Client: How does an antibody grip a site made mostly of loops, where greasy side chains lie among acidic ones and exposed backbone? My target is a PaaD-like protein (DUF59) from Methanosarcinaceae, involved in Fe-S cluster assembly.

Target: MRGDGTIVTKEEVIEVLKTCYDPEIPINIIDLGLVYGVEVERDRVQIKMTLTMPGCPMGELIIENVKRKVEAIEGVKEAKIELVWDPPWTPERISEEAMKRITK

Starting antibody Fv: VH: EVQLVQSGAEVKKPGESLKISCKGSGYKVTRYWIGWVRQMPGKGLEWMGMILMLLSIIRYSPSFQGQVTISADKSITTAYLQWSSLKASDTAMYYCARDPNQLPPGSTAPWGQGTLVTVSS VL: DIVMTQTPLSSPVTLGQPASISCRSSQSLQYSDGTTFLSWLQQRPGQPPRLLIYKASNRVSGVPDRFSGSGAGTDFTLKISRVEAEDVGVYYCMQSYEMPYTFGGGTKVEIK

Folding the sequences together gives this model.
Amino acid sequence: MRGDGTIVTKEEVIEVLKTCYDPEIPINIIDLGLVYGVEVERDRVQIKMTLTMPGCPMGELIIENVKRKVEAIEGVKEAKIELVWDPPWTPERISEEAMKRITK
Amino acid sequence: EVQLVQSGAEVKKPGESLKISCKGSGYKVTRYWIGWVRQMPGKGLEWMGMILMLLSIIRYSPSFQGQVTISADKSITTAYLQWSSLKASDTAMYYCARDPNQLPPGSTAPWGQGTLVTVSS
Amino acid sequence: DIVMTQTPLSSPVTLGQPASISCRSSQSLQYSDGTTFLSWLQQRPGQPPRLLIYKASNRVSGVPDRFSGSGAGTDFTLKISRVEAEDVGVYYCMQSYEMPYTFGGGTKVEIK
């Protein structure tokens, strides 16, 4: 709960997630389609997400950055990242707007 | 039909360059990882690396980093494997294959027919 | 790198009898969500490899149901319930849990 009595919203978390990037692809993780779900329960956030491939060392850096940025939101005490591989990520999950930039 | 078709066999001398190809068709080829695999005569399989054409992401096995170049031309759905200076020890069968990690249920992950590269003095 | 150890090296089998191939990895191939990145490949004589099984137990479309994969963690098995003449070849396990992907040494299945 924040100082004005409100709780963090799913929309606020999504806006923060749009500032998280894959280190090799200049597209944020929302537009890449890596985030499968966001759940907010008072001061706790759960994020279900995947990566472009399993076993990549860069994946741990992405997860750490997501957790840090989401926990920095006012009113968030803890962010938990659930890393999933089913369904597998494919470029078909990239947003239409980001896809246009890639295929220009 | 989902398939990967590779360029024909090559006979080369040490020190020559070579670029072999793997063309995918029958699916959205640029959106799925394609790997390269070496099979030396009478030996097993060795993963060399892979490419995701759409995003131009390339990954190499440490054993092959700096030894080969993986590339693609996404406009013709074709991946390449290239040597700047062949060695006799490069004599092998080379396969391209769709990565199995992205398989949805009911789909297939094709392998190319292989490209035999023979390097002899 | 993850080491993949296959046994046996050779499996001569009478037609219509079962065959069983073991593969062991030097570390777990299973992520916390339960996904297991283990595949089985068949290479018939003079042919490219062909994917049979992915994610330990999922049969690829068009692969006969006499082929089944099982196992978790570090120990995996490919079974052929009734070997047919077309099943002659070398079988490989492959991990795609982490890069570099690695293969077992292969198991030759042949008719005796």

Consultant: It has to cover nonpolar surface while giving buried polar groups a partner. All structures and binding effects here are computed, not measured. H: and L: mark the binder's heavy and light chains, each numbered sequentially; unprefixed residues are the target's. The reference is the best design so far.

Client: Say we put in L to Q at position H:55 and Y to F at position L:31. Gain, loss, or no real change?

Consultant: A predicted loss. H:L55 rests against I94 and I102, while L:Y31 contacts P54 and W85 and hydrogen-bonds to the G55 backbone. This design has no reliable placement. Added polarity beside the isoleucines or the missing hydroxyl could be responsible.

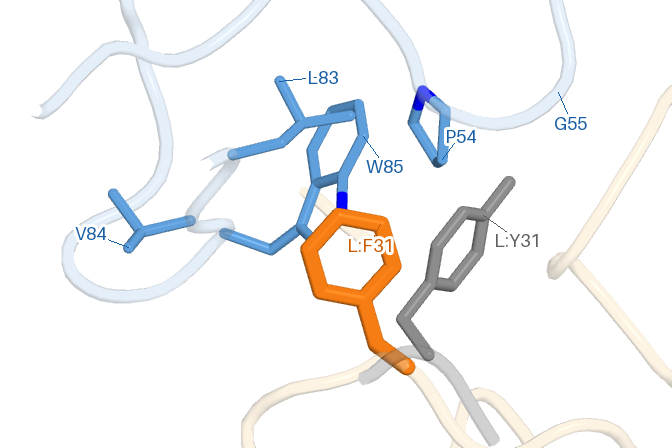
Y to F at position L:31, overlaid on the earlier pose near P54, G55 and W85, with the old side chain gray, the new orange and target residues blue. Only one of the repeated predictions is pictured each time, with dashes for its possible hydrogen bonds; some don't hold up in repeat predictions, and the text doesn't count them.

Client: Against the reference, does Y to L at position L:97 improve binding?

Consultant: No, predicted binding declines. The tyrosine only grazes P54 and G55, and the leucine design cannot be placed with confidence, so contacts leave this unexplained.

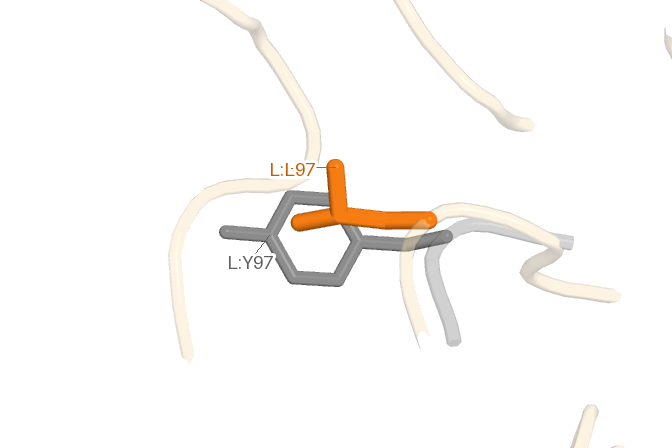
Y to L at position L:97, with no target residue near enough to draw.

Client: Up, down, or flat after L to V at position H:55 and S to Y at position L:96?

Consultant: Down, as modelled, with no dependable pose. Valine may fall short of I94 and I102, or tyrosine may crowd P54, which the serine just brushes. Neither edit can be singled out.

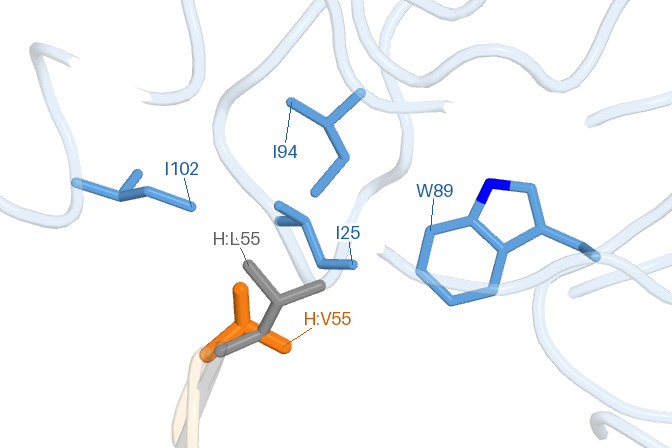
L to V at position H:55, with I25, W89, I94 and I102.

Client: Gain, loss or no change from K to F at position L:55?

Consultant: A computed loss. This CDR-L2 lysine makes only marginal contact with W85. A ring beside tryptophan sounds attractive, but the resulting complex is too uncertain to show why it fares worse.

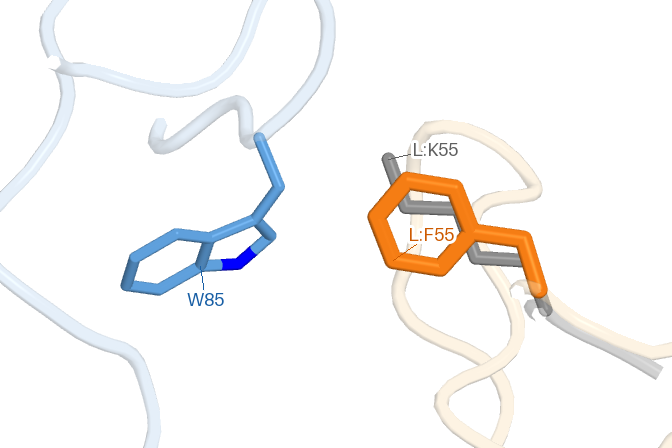
K to F at position L:55, beside W85.

Client: Suppose we make L to S at position H:54. Gain, loss, or no real change?

Consultant: No real change is predicted, so the reference stays. Leucine touches the target's P91, M99 and I102; serine keeps only P91, while H:R31 gains contact with E92. The leucine's extra reach seems dispensable here.

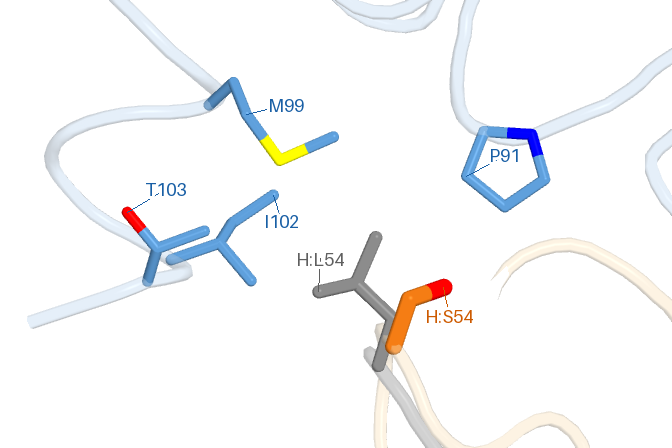
L to S at position H:54, with the target's P91, M99 and I102.

Client: Does Y to K at position H:32, with S to G at position L:96, improve on the reference?

Consultant: Yes, predicted binding improves greatly, and both edits carry forward. H:Y32 lies against T90 and hydrogen-bonds to E92, whereas lysine merely skims T90. Glycine, like serine, hardly meets P54. Elsewhere, H:R31 gains a salt bridge to E92, H:Q102 trades its W89 backbone bond for contact with P54, and L:Y31 shifts from P54 to L83. Extra positive charge near E92 may help, as may a more flexible CDR-L3, but the credit cannot be divided.

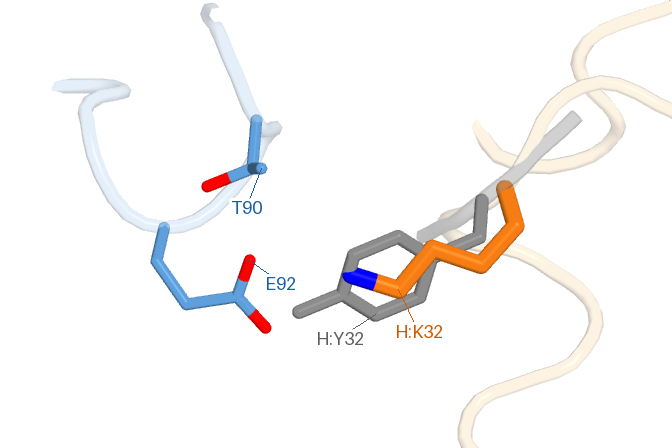
Y to K at position H:32, with T90 and E92.

Client: Up, down, or flat with I to T at position H:57 and Y to V at position L:97?

Consultant: Down, by prediction. Isoleucine's packing against I25 fades to threonine's faint contact with E24 and I25, and H:L55 swaps I94 for I25. L:V97 gains a backbone-to-backbone hydrogen bond with G55, apparently too little to compensate. Either edit could carry the cost.

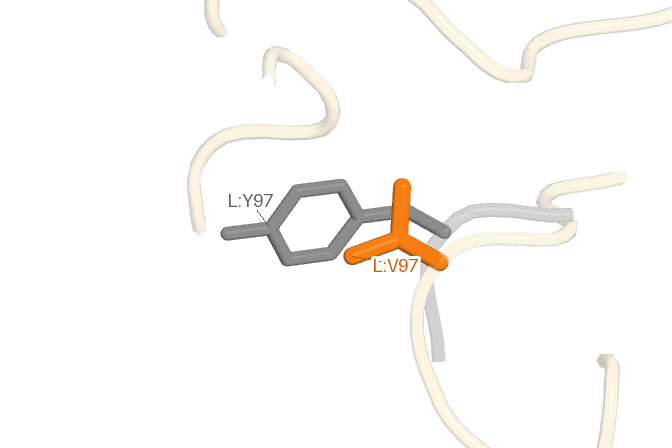
Y to V at position L:97, with no target residue within drawing range.

Client: Gain, loss or no change from M to S at position L:99?

Consultant: A large predicted loss. This CDR-L3 methionine nestles against M53 and G55, and its backbone bonds to that of G55. Serine scarcely reaches G55. H:Q102 gains backbone bonds to T52 and W89 but leaves P54, L:Y31 leaves L83, and the H:K28 salt bridge to E92 disappears. The long nonpolar side chain probably anchors the wider interface.

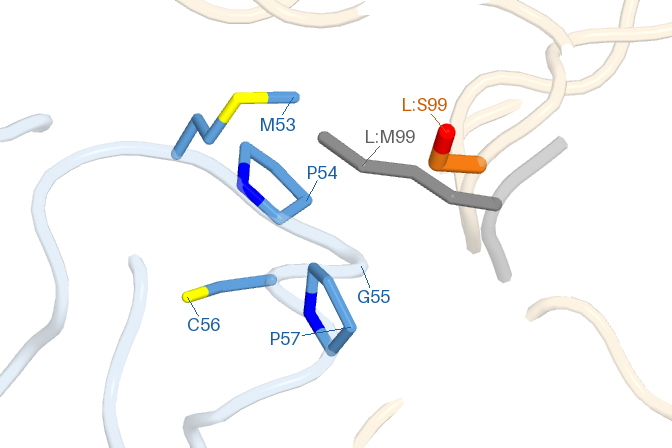
M to S at position L:99, beside the target loop from M53 to P57.

Client: Say we introduce Y to W at position L:101. Gain, loss, or no real change?

Consultant: A modelled loss. Tyrosine hydrogen-bonds to the P54 backbone; tryptophan leans on M53 instead. H:W33 also loses its bond to the T52 backbone, and L:Y31 moves from L83 back to P54. Extra bulk seems a poor substitute for a well-placed hydroxyl.

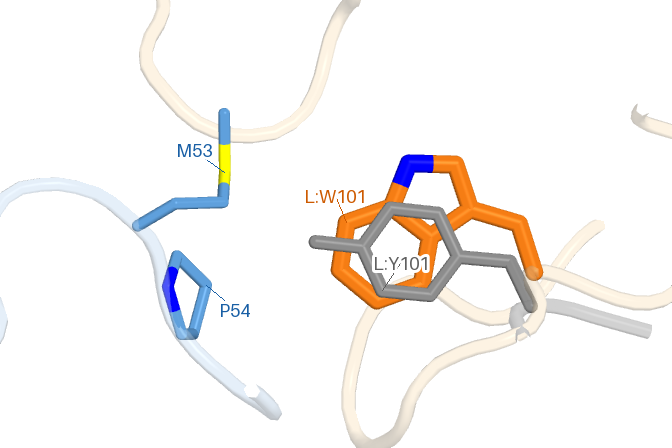
Y to W at position L:101, with M53 and P54.

Client: Does M to V at position L:99 bind better than the reference?

Consultant: No, computed binding declines sharply. Valine keeps only glancing contact with M53 and G55 and loses the G55 backbone bond. L:Y101 and H:Q102 lose their holds on P54, and L:Y31 slips from L83 to P54. Since valine is nonpolar too, methionine's length and flexibility likely matter.

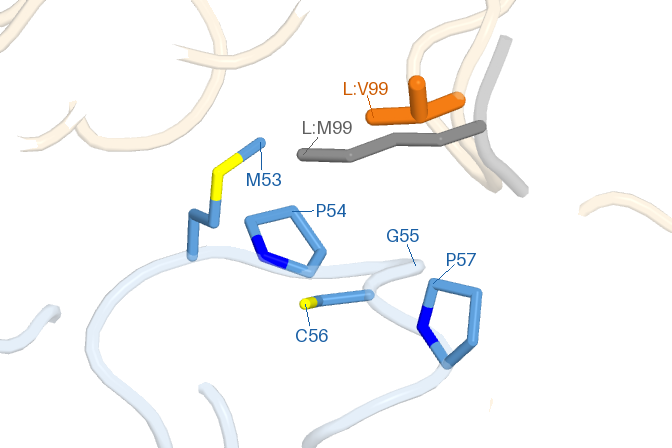
M to V at position L:99, with M53, G55 and C56.

Client: Up, down, or flat after L to H at position H:52?

Consultant: Far down in the prediction. This CDR-H2 leucine sits against W89, and the histidine design has no trustworthy pose. A flat, polar ring may suit that hydrophobic contact poorly.

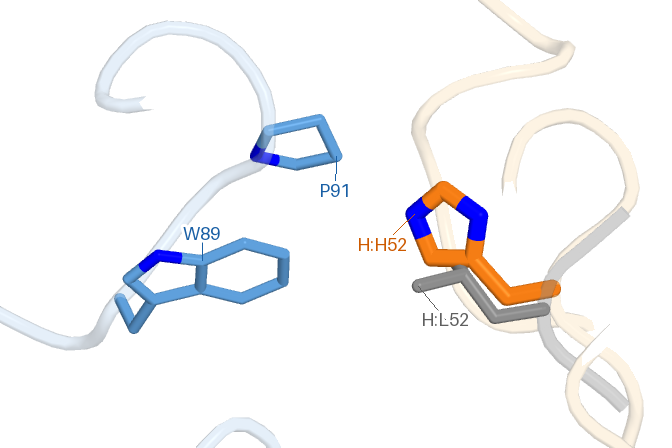
L to H at position H:52, with W89 and P91.

Client: Gain, loss or no change from F to G at position L:37?

Consultant: A loss is expected. The CDR-L1 phenylalanine spans P54 and W85, whereas glycine makes no lasting contact. The H:K28 salt bridge, the H:W33 bond to T52 and the L:Y31 contact with L83 also go, suggesting that the ring helps seat both chains.

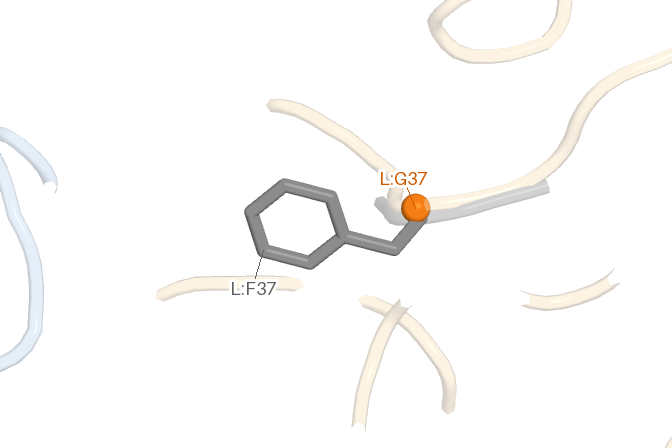
F to G at position L:37, with the old binder overlaid on the new pose and no target residue close enough to draw.

Client: Suppose we build in K to I at position L:55. Gain, loss, or no real change?

Consultant: A predicted loss. Lysine's light touch on W85 gives way to no stable contact, which explains little. With phenylalanine also unfavorable, this position may prefer a charged or polar side chain.

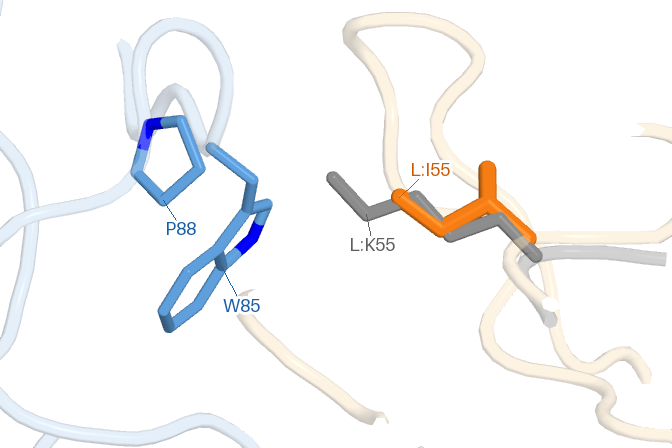
K to I at position L:55, with W85 and P88.

Client: Compared with the reference, does W to Y at position H:33 improve binding?

Consultant: Yes, modelled binding improves, and this becomes the reference. Tyrosine preserves tryptophan's packing against T52 and M53 and its bond to the T52 backbone, then adds a hydrogen bond to the T52 side chain. A hydroxyl can both donate and accept, which plausibly suits threonine.

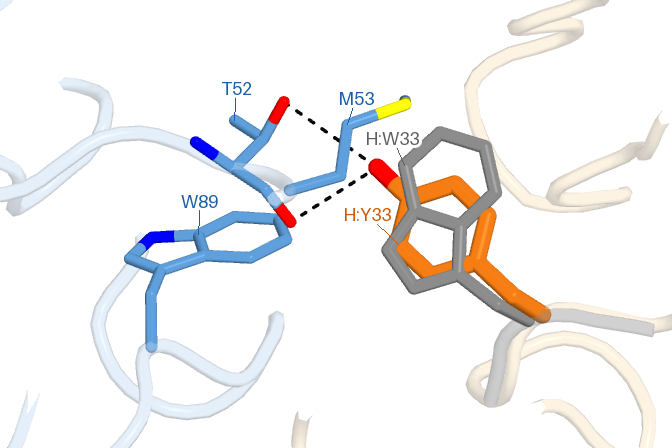
W to Y at position H:33, with T52, M53 and W89.

Client: Up, down, or flat after R to Y at position H:31?

Consultant: Up, as computed, and the edit is kept. Arginine contacts P91 and forms a salt bridge with E92; tyrosine gives up the bridge but covers the target's P91, E92 and M99. New packing appears for H:K28 against E92, H:M50 against M53 and H:R59 against C56, though H:Y33 loses its T52 side-chain bond and H:L55 leaves W89. Broader coverage may outweigh the charge, since H:K28 still pairs with E92.

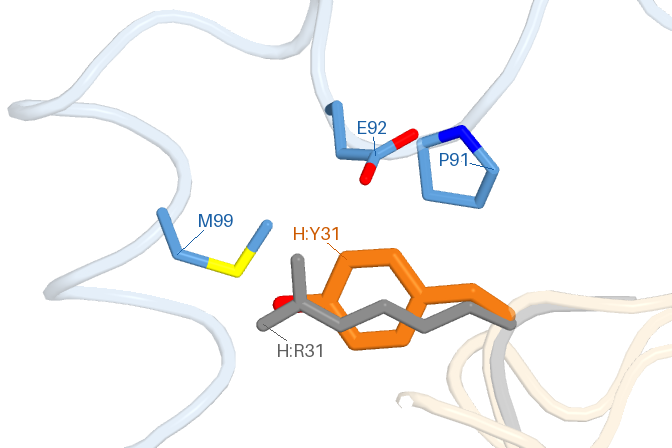
R to Y at position H:31, with the target's P91, E92 and M99.

Client: Gain, loss or no change from I to N at position H:57?

Consultant: Essentially no predicted change, so isoleucine stays. Asparagine still lies against I25. H:Y33 switches its bond from the T52 backbone to the side chain, H:R59 packs against E24 instead of C56, and H:K28 loses its packing with E92. Reaching I25 may matter more than being nonpolar.

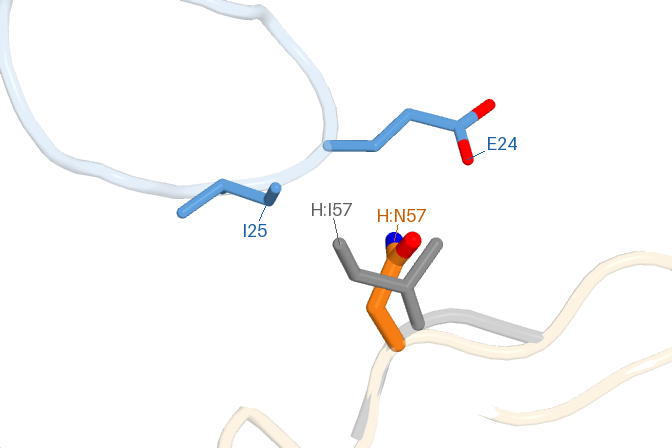
I to N at position H:57, with E24 and I25.

Client: Which design comes out best overall?

Consultant: The one combining R to Y at position H:31, Y to K at position H:32, W to Y at position H:33 and S to G at position L:96. It is predicted to bind far better than the start, with a confidently modelled interface.

Its sequence: VH: EVQLVQSGAEVKKPGESLKISCKGSGYKVTYKYIGWVRQMPGKGLEWMGMILMLLSIIRYSPSFQGQVTISADKSITTAYLQWSSLKASDTAMYYCARDPNQLPPGSTAPWGQGTLVTVSS VL: DIVMTQTPLSSPVTLGQPASISCRSSQSLQYSDGTTFLSWLQQRPGQPPRLLIYKASNRVSGVPDRFSGSGAGTDFTLKISRVEAEDVGVYYCMQGYEMPYTFGGGTKVEIK

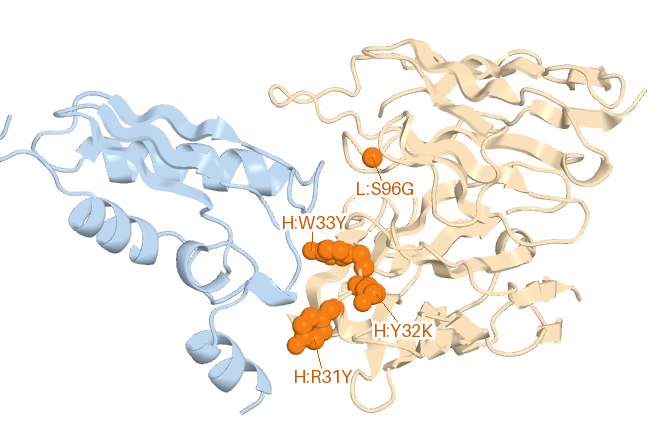
The whole final complex, with the target pale blue, the binder pale orange and side chains that differ from the start as orange spheres.

Client: So what does this target want from a binder?

Consultant: The predictions favor enclosing its T52 to C56 loop with packing and backbone hydrogen bonds: a long, flexible methionine at L:99 and tyrosines at H:33 and L:101. They also favor an aromatic ring at L:37 across P54 and W85, leucine at H:52 against W89, and tyrosine at H:31 over the helical patch around P91, with H:K28 countering E92. Lysine at H:32 and glycine at L:96 are supported only as a pair, while H:54 tolerates serine and H:57 asparagine.

They argue against shortening L:99, putting histidine at H:52, removing the L:37 ring, enlarging L:101 or making L:55 hydrophobic. Keeping L:Y97 also looks preferable, as does H:L55, although the evidence for that leucine comes only from paired edits.